The target is a MutT/nudix family protein from Mesobacillus.

Target sequence: MNFDTIIEDPLQANVERTIERVAIRAIIMVNNRILLIQSSRGDFKFPGGGLEENESHEECLIREVREETGYIHCIVNDKVGTVTEKKMDEYINNALFQMTSHYYLCDLATDEKQPYNWLGTKLN

Starting nanobody, numbered sequentially along the chain: QVQLVESGGGLVQPGGSLRLSCAASGIDISTSAAGWYRQAPGKQRELVARSGVLSPNIYADSVKGRFTISRDNDKSTVYLQMNSLKPEDTAVYYCNIVPFNPGKGSNLRSWGQGTQVTVSS

Predicted starting complex, target first:
């Protein structure tokens, strides 16, 4: 199973620069349900976040899953696809925003959790 | 320290069956993801089946309904039962074990050396 999907608006005029971001996302199934997190805006999304400098995809996922869900024993398995989203940036005129999200099938070695931090998830 | 030994491969006719075994030492497989992968000549290694800890088992579409992954945690062994074998299943089959490494914030991925499966008349 592997996917590589591009989601973009119709051809944009006046694109002068591209702003690129990379995110890594975990697909975790527990009790035949997919583990999702609710953002501060109320949207549901896969656990994960922006890749940090000098960080592997595995390290990013283990960190983000722990921070966002409290599960501390994430097993990162196979990469199953990418989604590239392209849209005009909300803040910078004539800028194309490109987010590439890498999706990994993951598992939990135990259901052990750390206590949640009221301060929420790390933002990049 | 971790060692994986695959066995049970061989030559079989189309429609036949084989059972692969992956004996793991130096690791507690009860809290590890385990998988079978295969690599045919000239192709990339691909996932065949994976046995999760808390996640359900997963199979490649090409083997669903024919192959079954299982494990015996007491014997530290992971199995792949292969039924209704086809020439397209000819490959070297590799066992893979992935435990979480709490001291490092990373996983420990280990591979076996592989066992040949050949499906031919």
């Amino acid at each position: 199973m592997n996917f590589d999907t591009i989601i973009e608006d119709p051809l944009q005029a006046n694109v002068e620069r591209t702003i690129e971001r990379v995110a890594i996302r975990a697909i975790i199934m527990v009790n035949n349900r997919i583990l999702l997190i609710q953002s501060s805006r109320g949207d549901f999304k896969f656990p994960g976040g922006g890749l940090e400098e000098n960080e592997s995809h595995e390290e990013c996922l283990i960190r983000e899953v722990r921070e966002e869900t409290g599960y501390i024993h994430c097993i990162v398995n196979d990469k199953v696809g990418t989604v590239t989203e392209k849209k005009m940036d909300e803040y910078i005129n004539n800028a194309l925003f490109q987010m590439t999200s890498h999706y990994y099938l993951c598992d939990l070695a135990t259901d052990e959790k750390q206590p949640y931090n009221w301060l929420g998830t790390k933002l990049n | 320290q971790v060692q994986l030994v695959e066995s049970g491969g061989g030559l079989v006719q189309p429609g036949g069956s084989l059972r692969l075994s992956c004996a793991a030492s130096g690791i507690d497989i009860s809290t590890s993801a385990a998988g079978w992968y295969r690599q045919a000549p000239g192709k990339q290694r691909e996932l065949v089946a994976r046995s999760g800890v808390l996640s359900p088992n997963i199979y490649a579409d090409s083997v669903k309904g024919r192959f079954t992954i299982s494990r015996d945690n007491d014997k530290s062994t992971v199995y792949l039962q292969m039924n209704s074998l086809k020439p397209e299943d000819t490959a070297v089959y590799y066992c893979n074990i992935v435990p979480f490494n709490p001291g490092k914030g990373s996983n420990l991925r280990s591979w076996g050396q592989g066992t040949q499966v050949t499906v031919s008349s």

Every structure and outcome here comes from a structure prediction model, and none has been tested experimentally.

## Variant 1: L54I

L54I, in the binder's CDR2, is predicted to destabilize the complex. Leucine rests against target L108, T110 and D111, while its backbone hydrogen-bonds to target D107. Isoleucine keeps only the L108 and T110 contacts, and binder I58 also leaves target L105. Branching closer to the backbone may disturb how this loop sits.

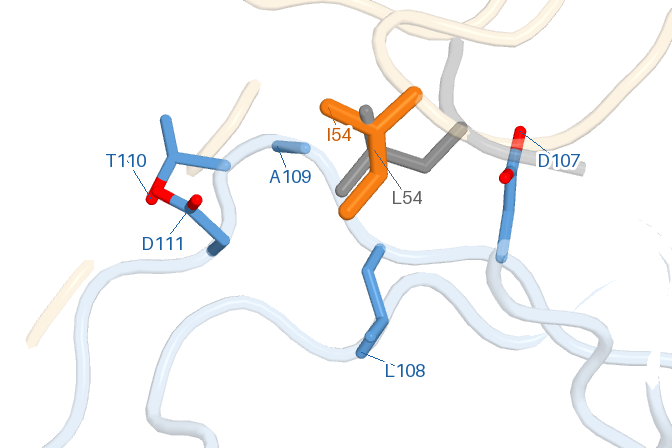
L54I near target D107 to D111, with the old side chain gray, the new one orange and target residues blue. Each close-up shows one of several predicted models, with close polar atoms joined by dashes; the text counts only contacts that most of the models share.

## Variant 2: L54I, S55R, N57D

Together, the CDR2 mutations L54I, S55R and N57D underperform badly in silico. The model finds no reliable binding mode. Binder N57 has no stable target contact to lose, but S55 hydrogen-bonds to target D107 and the backbone of target M29. Arginine may be too long there, though the three effects cannot be separated.

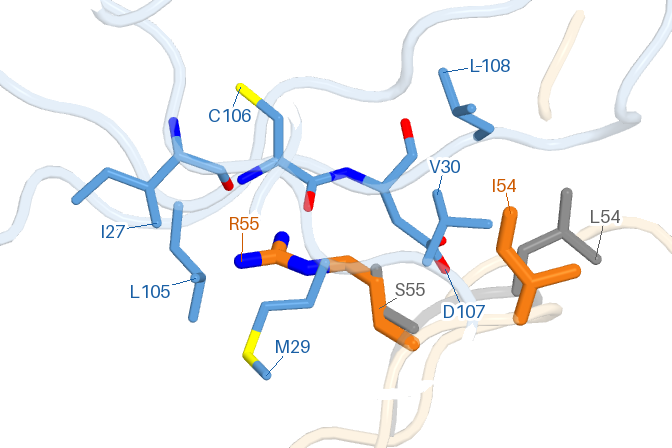
S55R and L54I laid onto the incumbent's pose, near target M29 and L105 to L108.

## Variant 3: A33S

A33S, in CDR1, is expected to help, and the variant becomes the incumbent. Serine keeps alanine's contact with target I75 and adds a hydrogen bond to target N77. The hydroxyl probably pays off because it reaches a polar partner while adding little bulk.

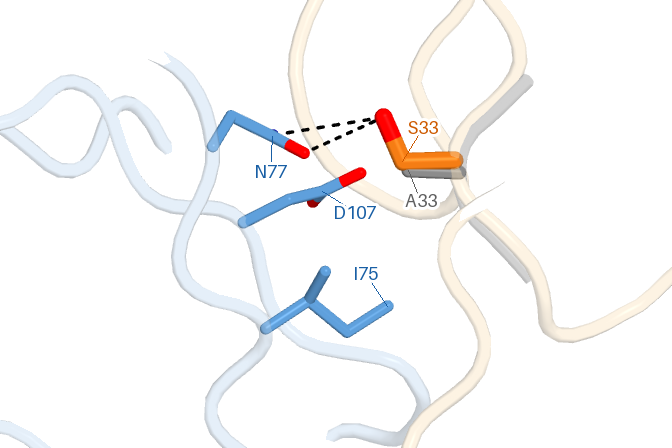
A33S beside target I75, N77 and D107.

## Variant 4: L54W

With L54W, the nanobody is expected to be a weaker binder than the incumbent. Tryptophan preserves leucine's contacts and also reaches target A109, so the contacts do not explain the decline. Touching more of the target need not mean fitting it better.

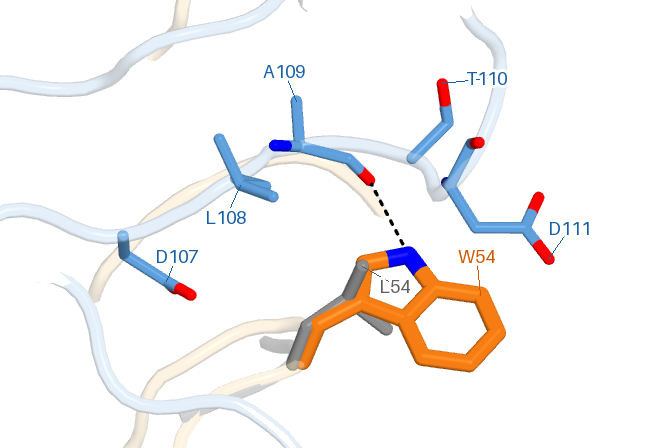
L54W against target D107 to D111.

## Variant 5: R50Y, P56L, F100V

Combining R50Y and P56L in CDR2 with F100V in CDR3 is predicted to destabilize the complex severely, leaving its arrangement uncertain. In the incumbent, R50 forms a salt bridge with target D78 and a hydrogen bond with target N77. Binder P56 lies against target M29, and F100 against target H73 and A109. Losing the charge or reshaping either nonpolar contact could be responsible.

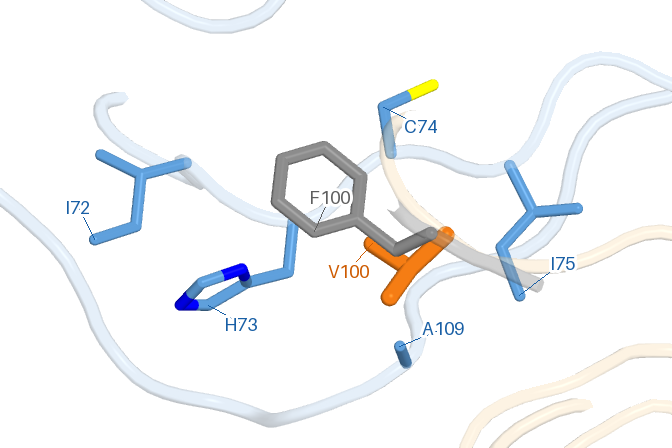
F100V near target I72 to I75 and A109.

## Variant 6: V53I, P56G, R109K

The variant with V53I and P56G in CDR2 and R109K in CDR3 underperforms in silico. Isoleucine keeps valine's contacts, but glycine gives up proline's contact with target M29. Binder R109 makes a salt bridge with target E58 and a hydrogen bond to the backbone of target V76, whereas lysine only grazes V76 and N77 despite its equal charge. Binder R50 and S55 also lose hydrogen bonds, to target N77 and M29 respectively. Any of these losses may contribute.

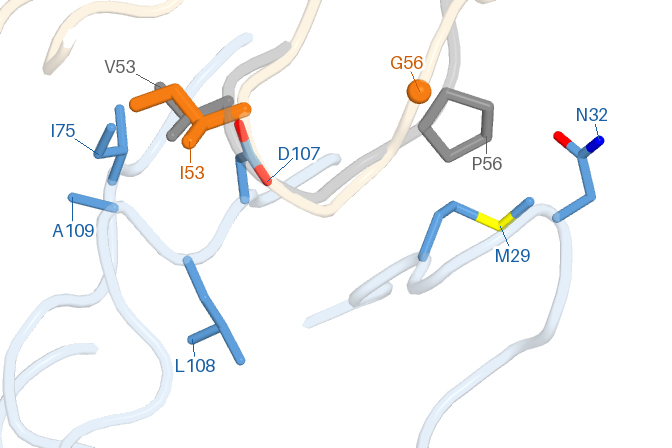
V53I and P56G near target M29 and D107 to A109.

## Variant 7: L54G

L54G is expected to hurt greatly. The model can no longer place the binder with confidence. Glycine removes the side chain that covers target L108, T110 and D111, and its flexibility may loosen the backbone that bonds to target D107.

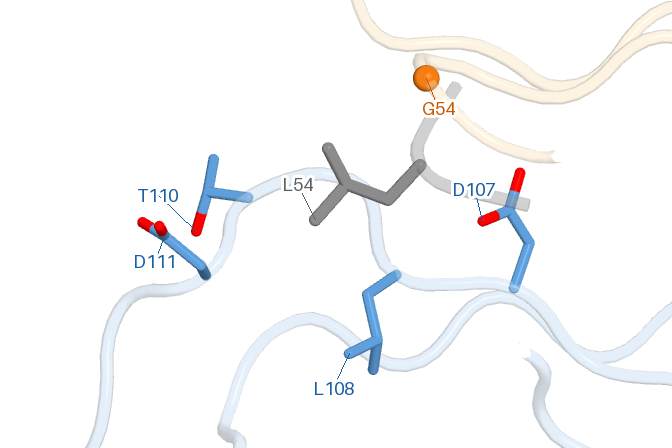
L54G laid onto the incumbent's pose, beside target D107, L108, T110 and D111.

## Variant 8: S32I, G52R, G105E

S32I, G52R and G105E, one in each CDR, yield what is expected to be a much weaker binder. No dependable pose emerges. The original small residues only brush the target: S32 at I75, G52 at D107, and G105 at E58, E59 and I62. Larger replacements may crowd the interface, and glutamate could repel the target's E58 and E59, but no single cause is isolated.

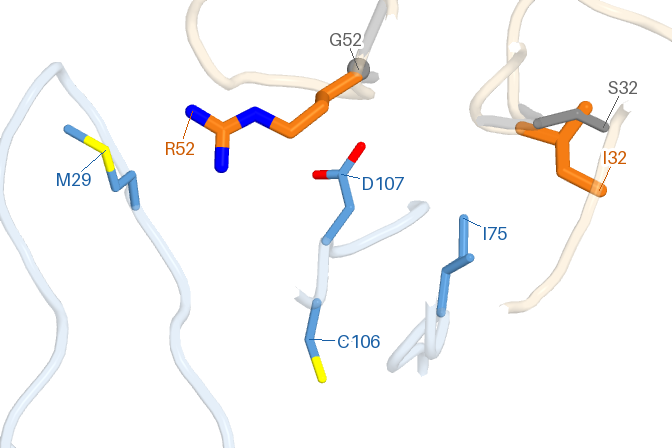
G52R and S32I laid onto the incumbent's pose, near target M29, I75, C106 and D107.

## Variant 9: V53T

In silico, the CDR2 mutation V53T underperforms the incumbent. Threonine retains valine's backbone hydrogen bond to target D107 and its contact with target A109, and adds hydrogen bonds to D107 and the backbone of target L108. These gains leave the result unexplained, though stripping water from a hydroxyl can cost more than its new bonds return.

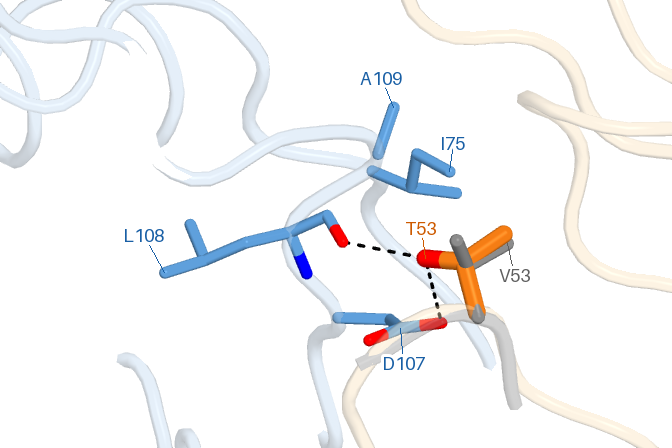
V53T beside target I75 and D107 to A109.

## Variant 10: S33Y

S33Y is predicted to destabilize the complex sharply, and the binder has no convincing placement. Serine fits against target I75 while bonding to target N77. Tyrosine also carries a hydroxyl, but at the end of a large ring that probably has no room here.

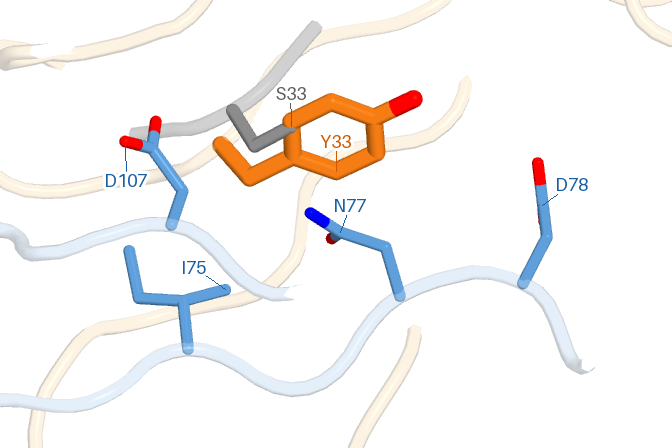
S33Y near target I75, N77, D78 and D107.

## Variant 11: S33N, R50Y, G105K

The combination of S33N, R50Y and G105K is expected to hurt substantially. How it would dock is unclear. It replaces both binder residues that hydrogen-bond to target N77, removes the charge paired with target D78, and puts a long side chain near target I62. Both variants containing R50Y fare badly, but neither tests it alone.

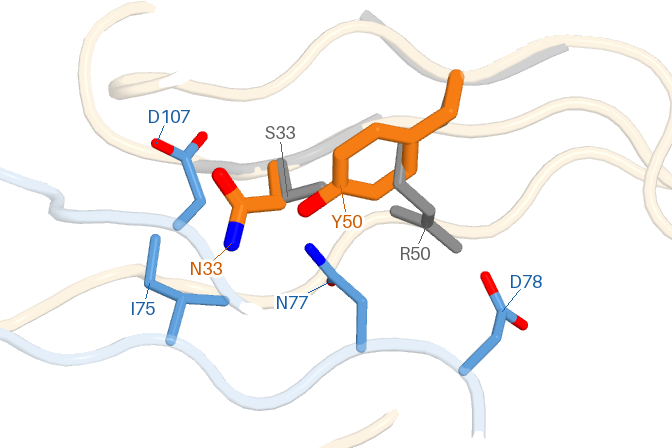
R50Y and S33N laid onto the incumbent's pose, near target I75, N77, D78 and D107.

## Variant 12: S55L

A weaker binder is expected from S55L. Leucine lies against target M29, L105 and D107 and keeps the backbone bond to D107, but cannot make serine's side-chain hydrogen bonds to M29 and D107. Binder S33 also loses target I75, and R50 its hydrogen bond to target N77. The extra nonpolar contact apparently does not compensate.

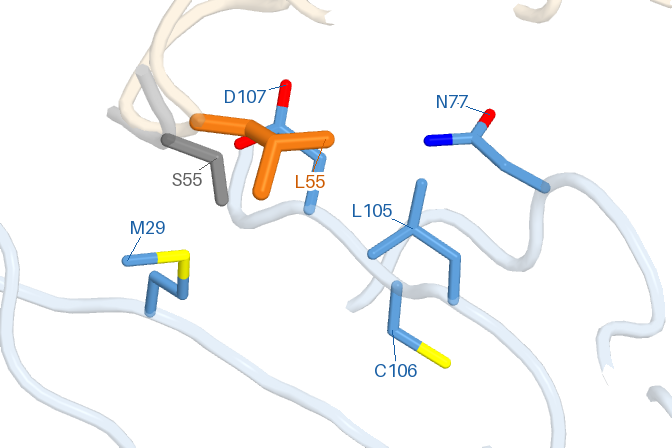
S55L among target M29, N77 and L105 to D107.

## Variant 13: P99D

P99D, in CDR3, is predicted to stabilize the complex, making this variant the incumbent. Proline only skims target I75, and aspartate has no lasting target contact, while binder L54 gains a contact with target V30. The benefit looks indirect, perhaps because removing proline's ring lets the loop settle differently.

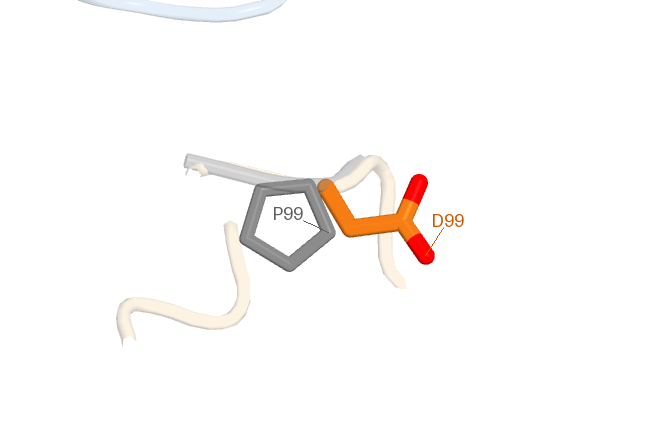
P99D, with no target residue close enough to be drawn.

## Variant 14: L54F

L54F performs about as well as the incumbent in silico and is not carried forward. Phenylalanine reproduces leucine's contacts with target V30, L108, T110 and D111 and the backbone bond to target D107, and binder T31 now meets target A109. Given the results with glycine, isoleucine and tryptophan, this position seems to need hydrophobic bulk of a particular shape.

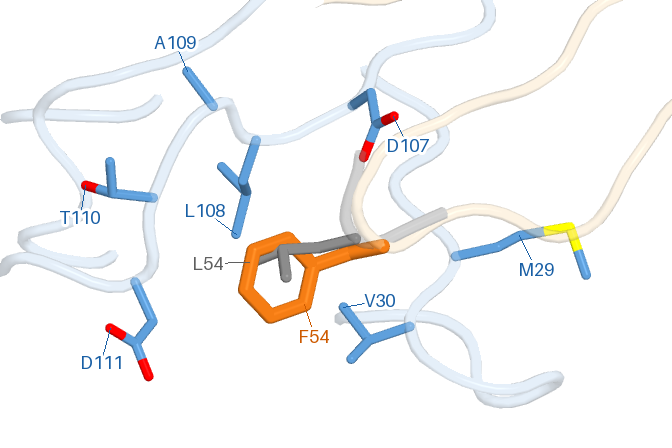
L54F near target M29, V30 and D107 to D111.

## Variant 15: S55Y

The model expects S55Y to hurt. In the incumbent, serine hydrogen-bonds to target D107 and the backbones of target M29 and C106. Tyrosine keeps only its own backbone bond to D107 and rests on target I27, I28, M29 and L105. Binder L54 loses target V30 and T110, and S33 loses target I75. As with leucine, bulk here seems to displace other contacts.

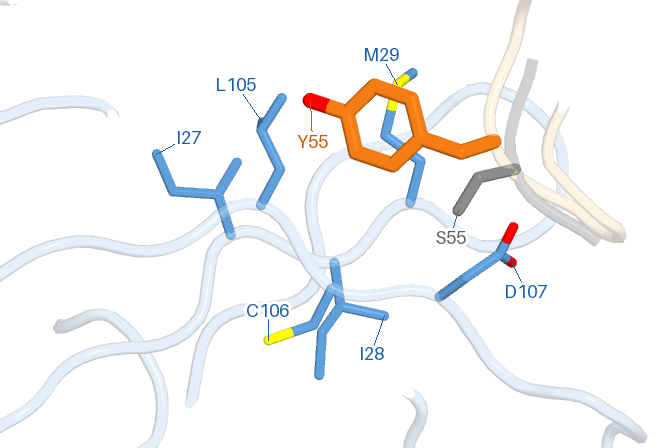
S55Y near target I27 to M29 and L105 to D107.

## Variant 16: G52I

G52I, in CDR2, underperforms by a wide margin in silico. Isoleucine presses on target D107, which glycine hardly reaches. Meanwhile, binder L54 loses its backbone bond to D107 and its contact with target V30, and S55 loses its bond to target C106. Glycine's small size or backbone freedom probably lets the loop lie close to the target strand.

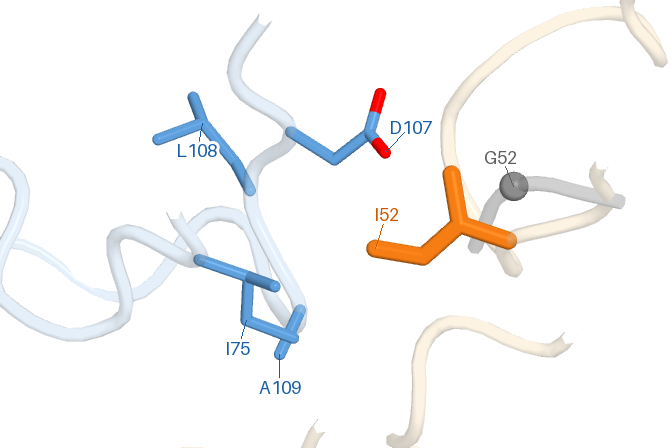
G52I beside target I75 and D107 to A109.

## Variant 17: L54F, D99A, N101D

L54F in CDR2, with D99A and N101D in CDR3, outperforms the incumbent in silico and replaces it. Phenylalanine keeps leucine's contacts except target V30. Binder A99 just grazes target I75, and position 101 has no stable target contact before or after. Binder T31 gains target A109 and F100 gains target I62, while S55 loses its bond to target M29 and its packing against target D107. Since L54F alone makes little difference, the CDR3 mutations may contribute, perhaps through loop shape, but neither is isolated.

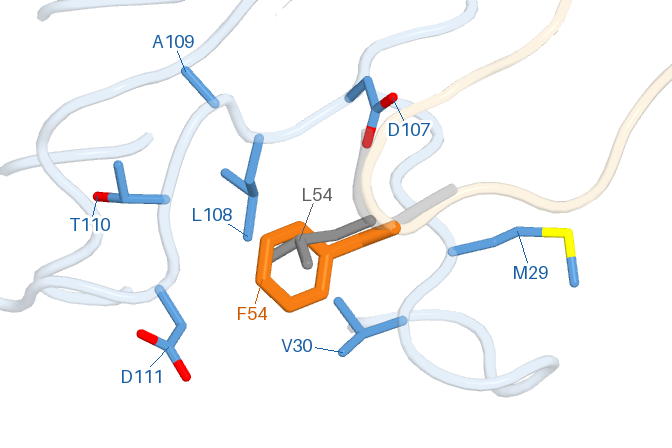
L54F shown with target M29, V30 and D107 to D111.

## Variant 18: G105D, N107D, R109G

The CDR3 mutations G105D, N107D and R109G are predicted to destabilize the complex heavily. The model settles on no trustworthy pose. In the incumbent, G105 is only lightly in contact with target I62, but N107 hydrogen-bonds to target E58 and the backbones of target C74 and V76, and R109 pairs with E58. Adding two negative charges while removing a positive one plausibly repels this acidic region. Aspartate also lacks asparagine's hydrogen-donating amide.

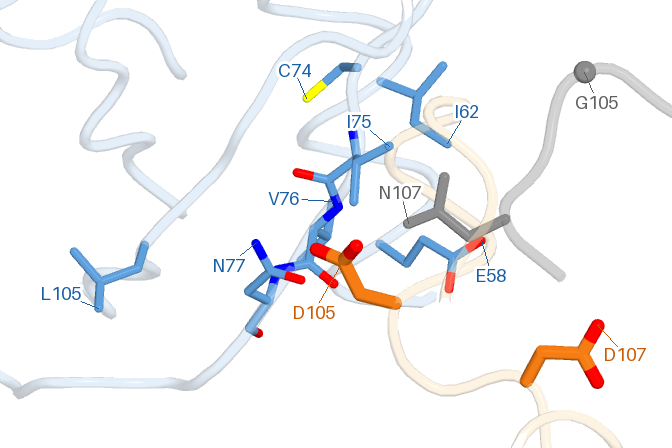
N107D and G105D laid onto the incumbent's pose, near target E58, I62 and C74 to N77.

## What the target wants

The best design overall is variant 17, which differs from the start by A33S, L54F, P99A and N101D. It is expected to be a much stronger binder than the starting nanobody, and its interface is modelled with confidence.

Final sequence: QVQLVESGGGLVQPGGSLRLSCAASGIDISTSSAGWYRQAPGKQRELVARSGVFSPNIYADSVKGRFTISRDNDKSTVYLQMNSLKPEDTAVYYCNIVAFDPGKGSNLRSWGQGTQVTVSS

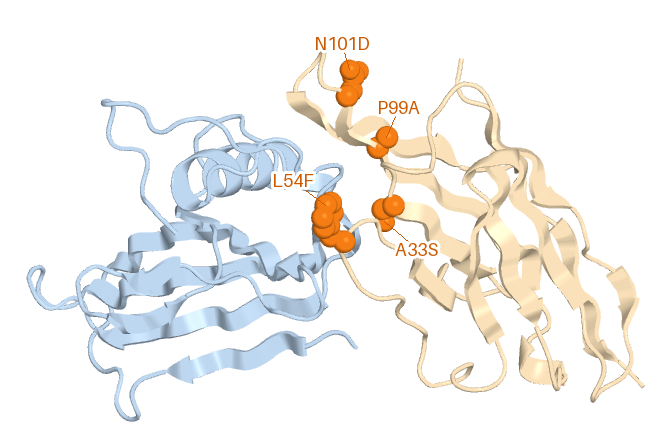
The final complex, with the target pale blue, the binder pale orange and side chains that differ from the start as orange spheres.

The predictions favor a CDR2 that lies close to target D107, with backbone hydrogen bonds from binder positions 53 to 55. They prefer glycine at 52, valine at 53, leucine or phenylalanine at 54 to cover target L108, T110 and D111, and a small hydrogen-bonding serine at 55. Serine is also favored at 33, against target I75 and N77, and position 99 does better without proline, although it makes little contact.

The remaining interface is less directly tested. Binder Y37 and R50 engage target D78, while N107 and R109 engage target E58 and the backbone around V76, suggesting a need for hydrogen-bond donors and positive charge. Binder P56, V98 and F100 supply nonpolar contact with target M29, I75 and the I62, I72 and H73 patch, respectively.

The predictions argue against bulky side chains at binder positions 33, 52 and 55, and against glycine, isoleucine or tryptophan at 54. More tentatively, they discourage removing either interface arginine or placing acidic residues near target E58.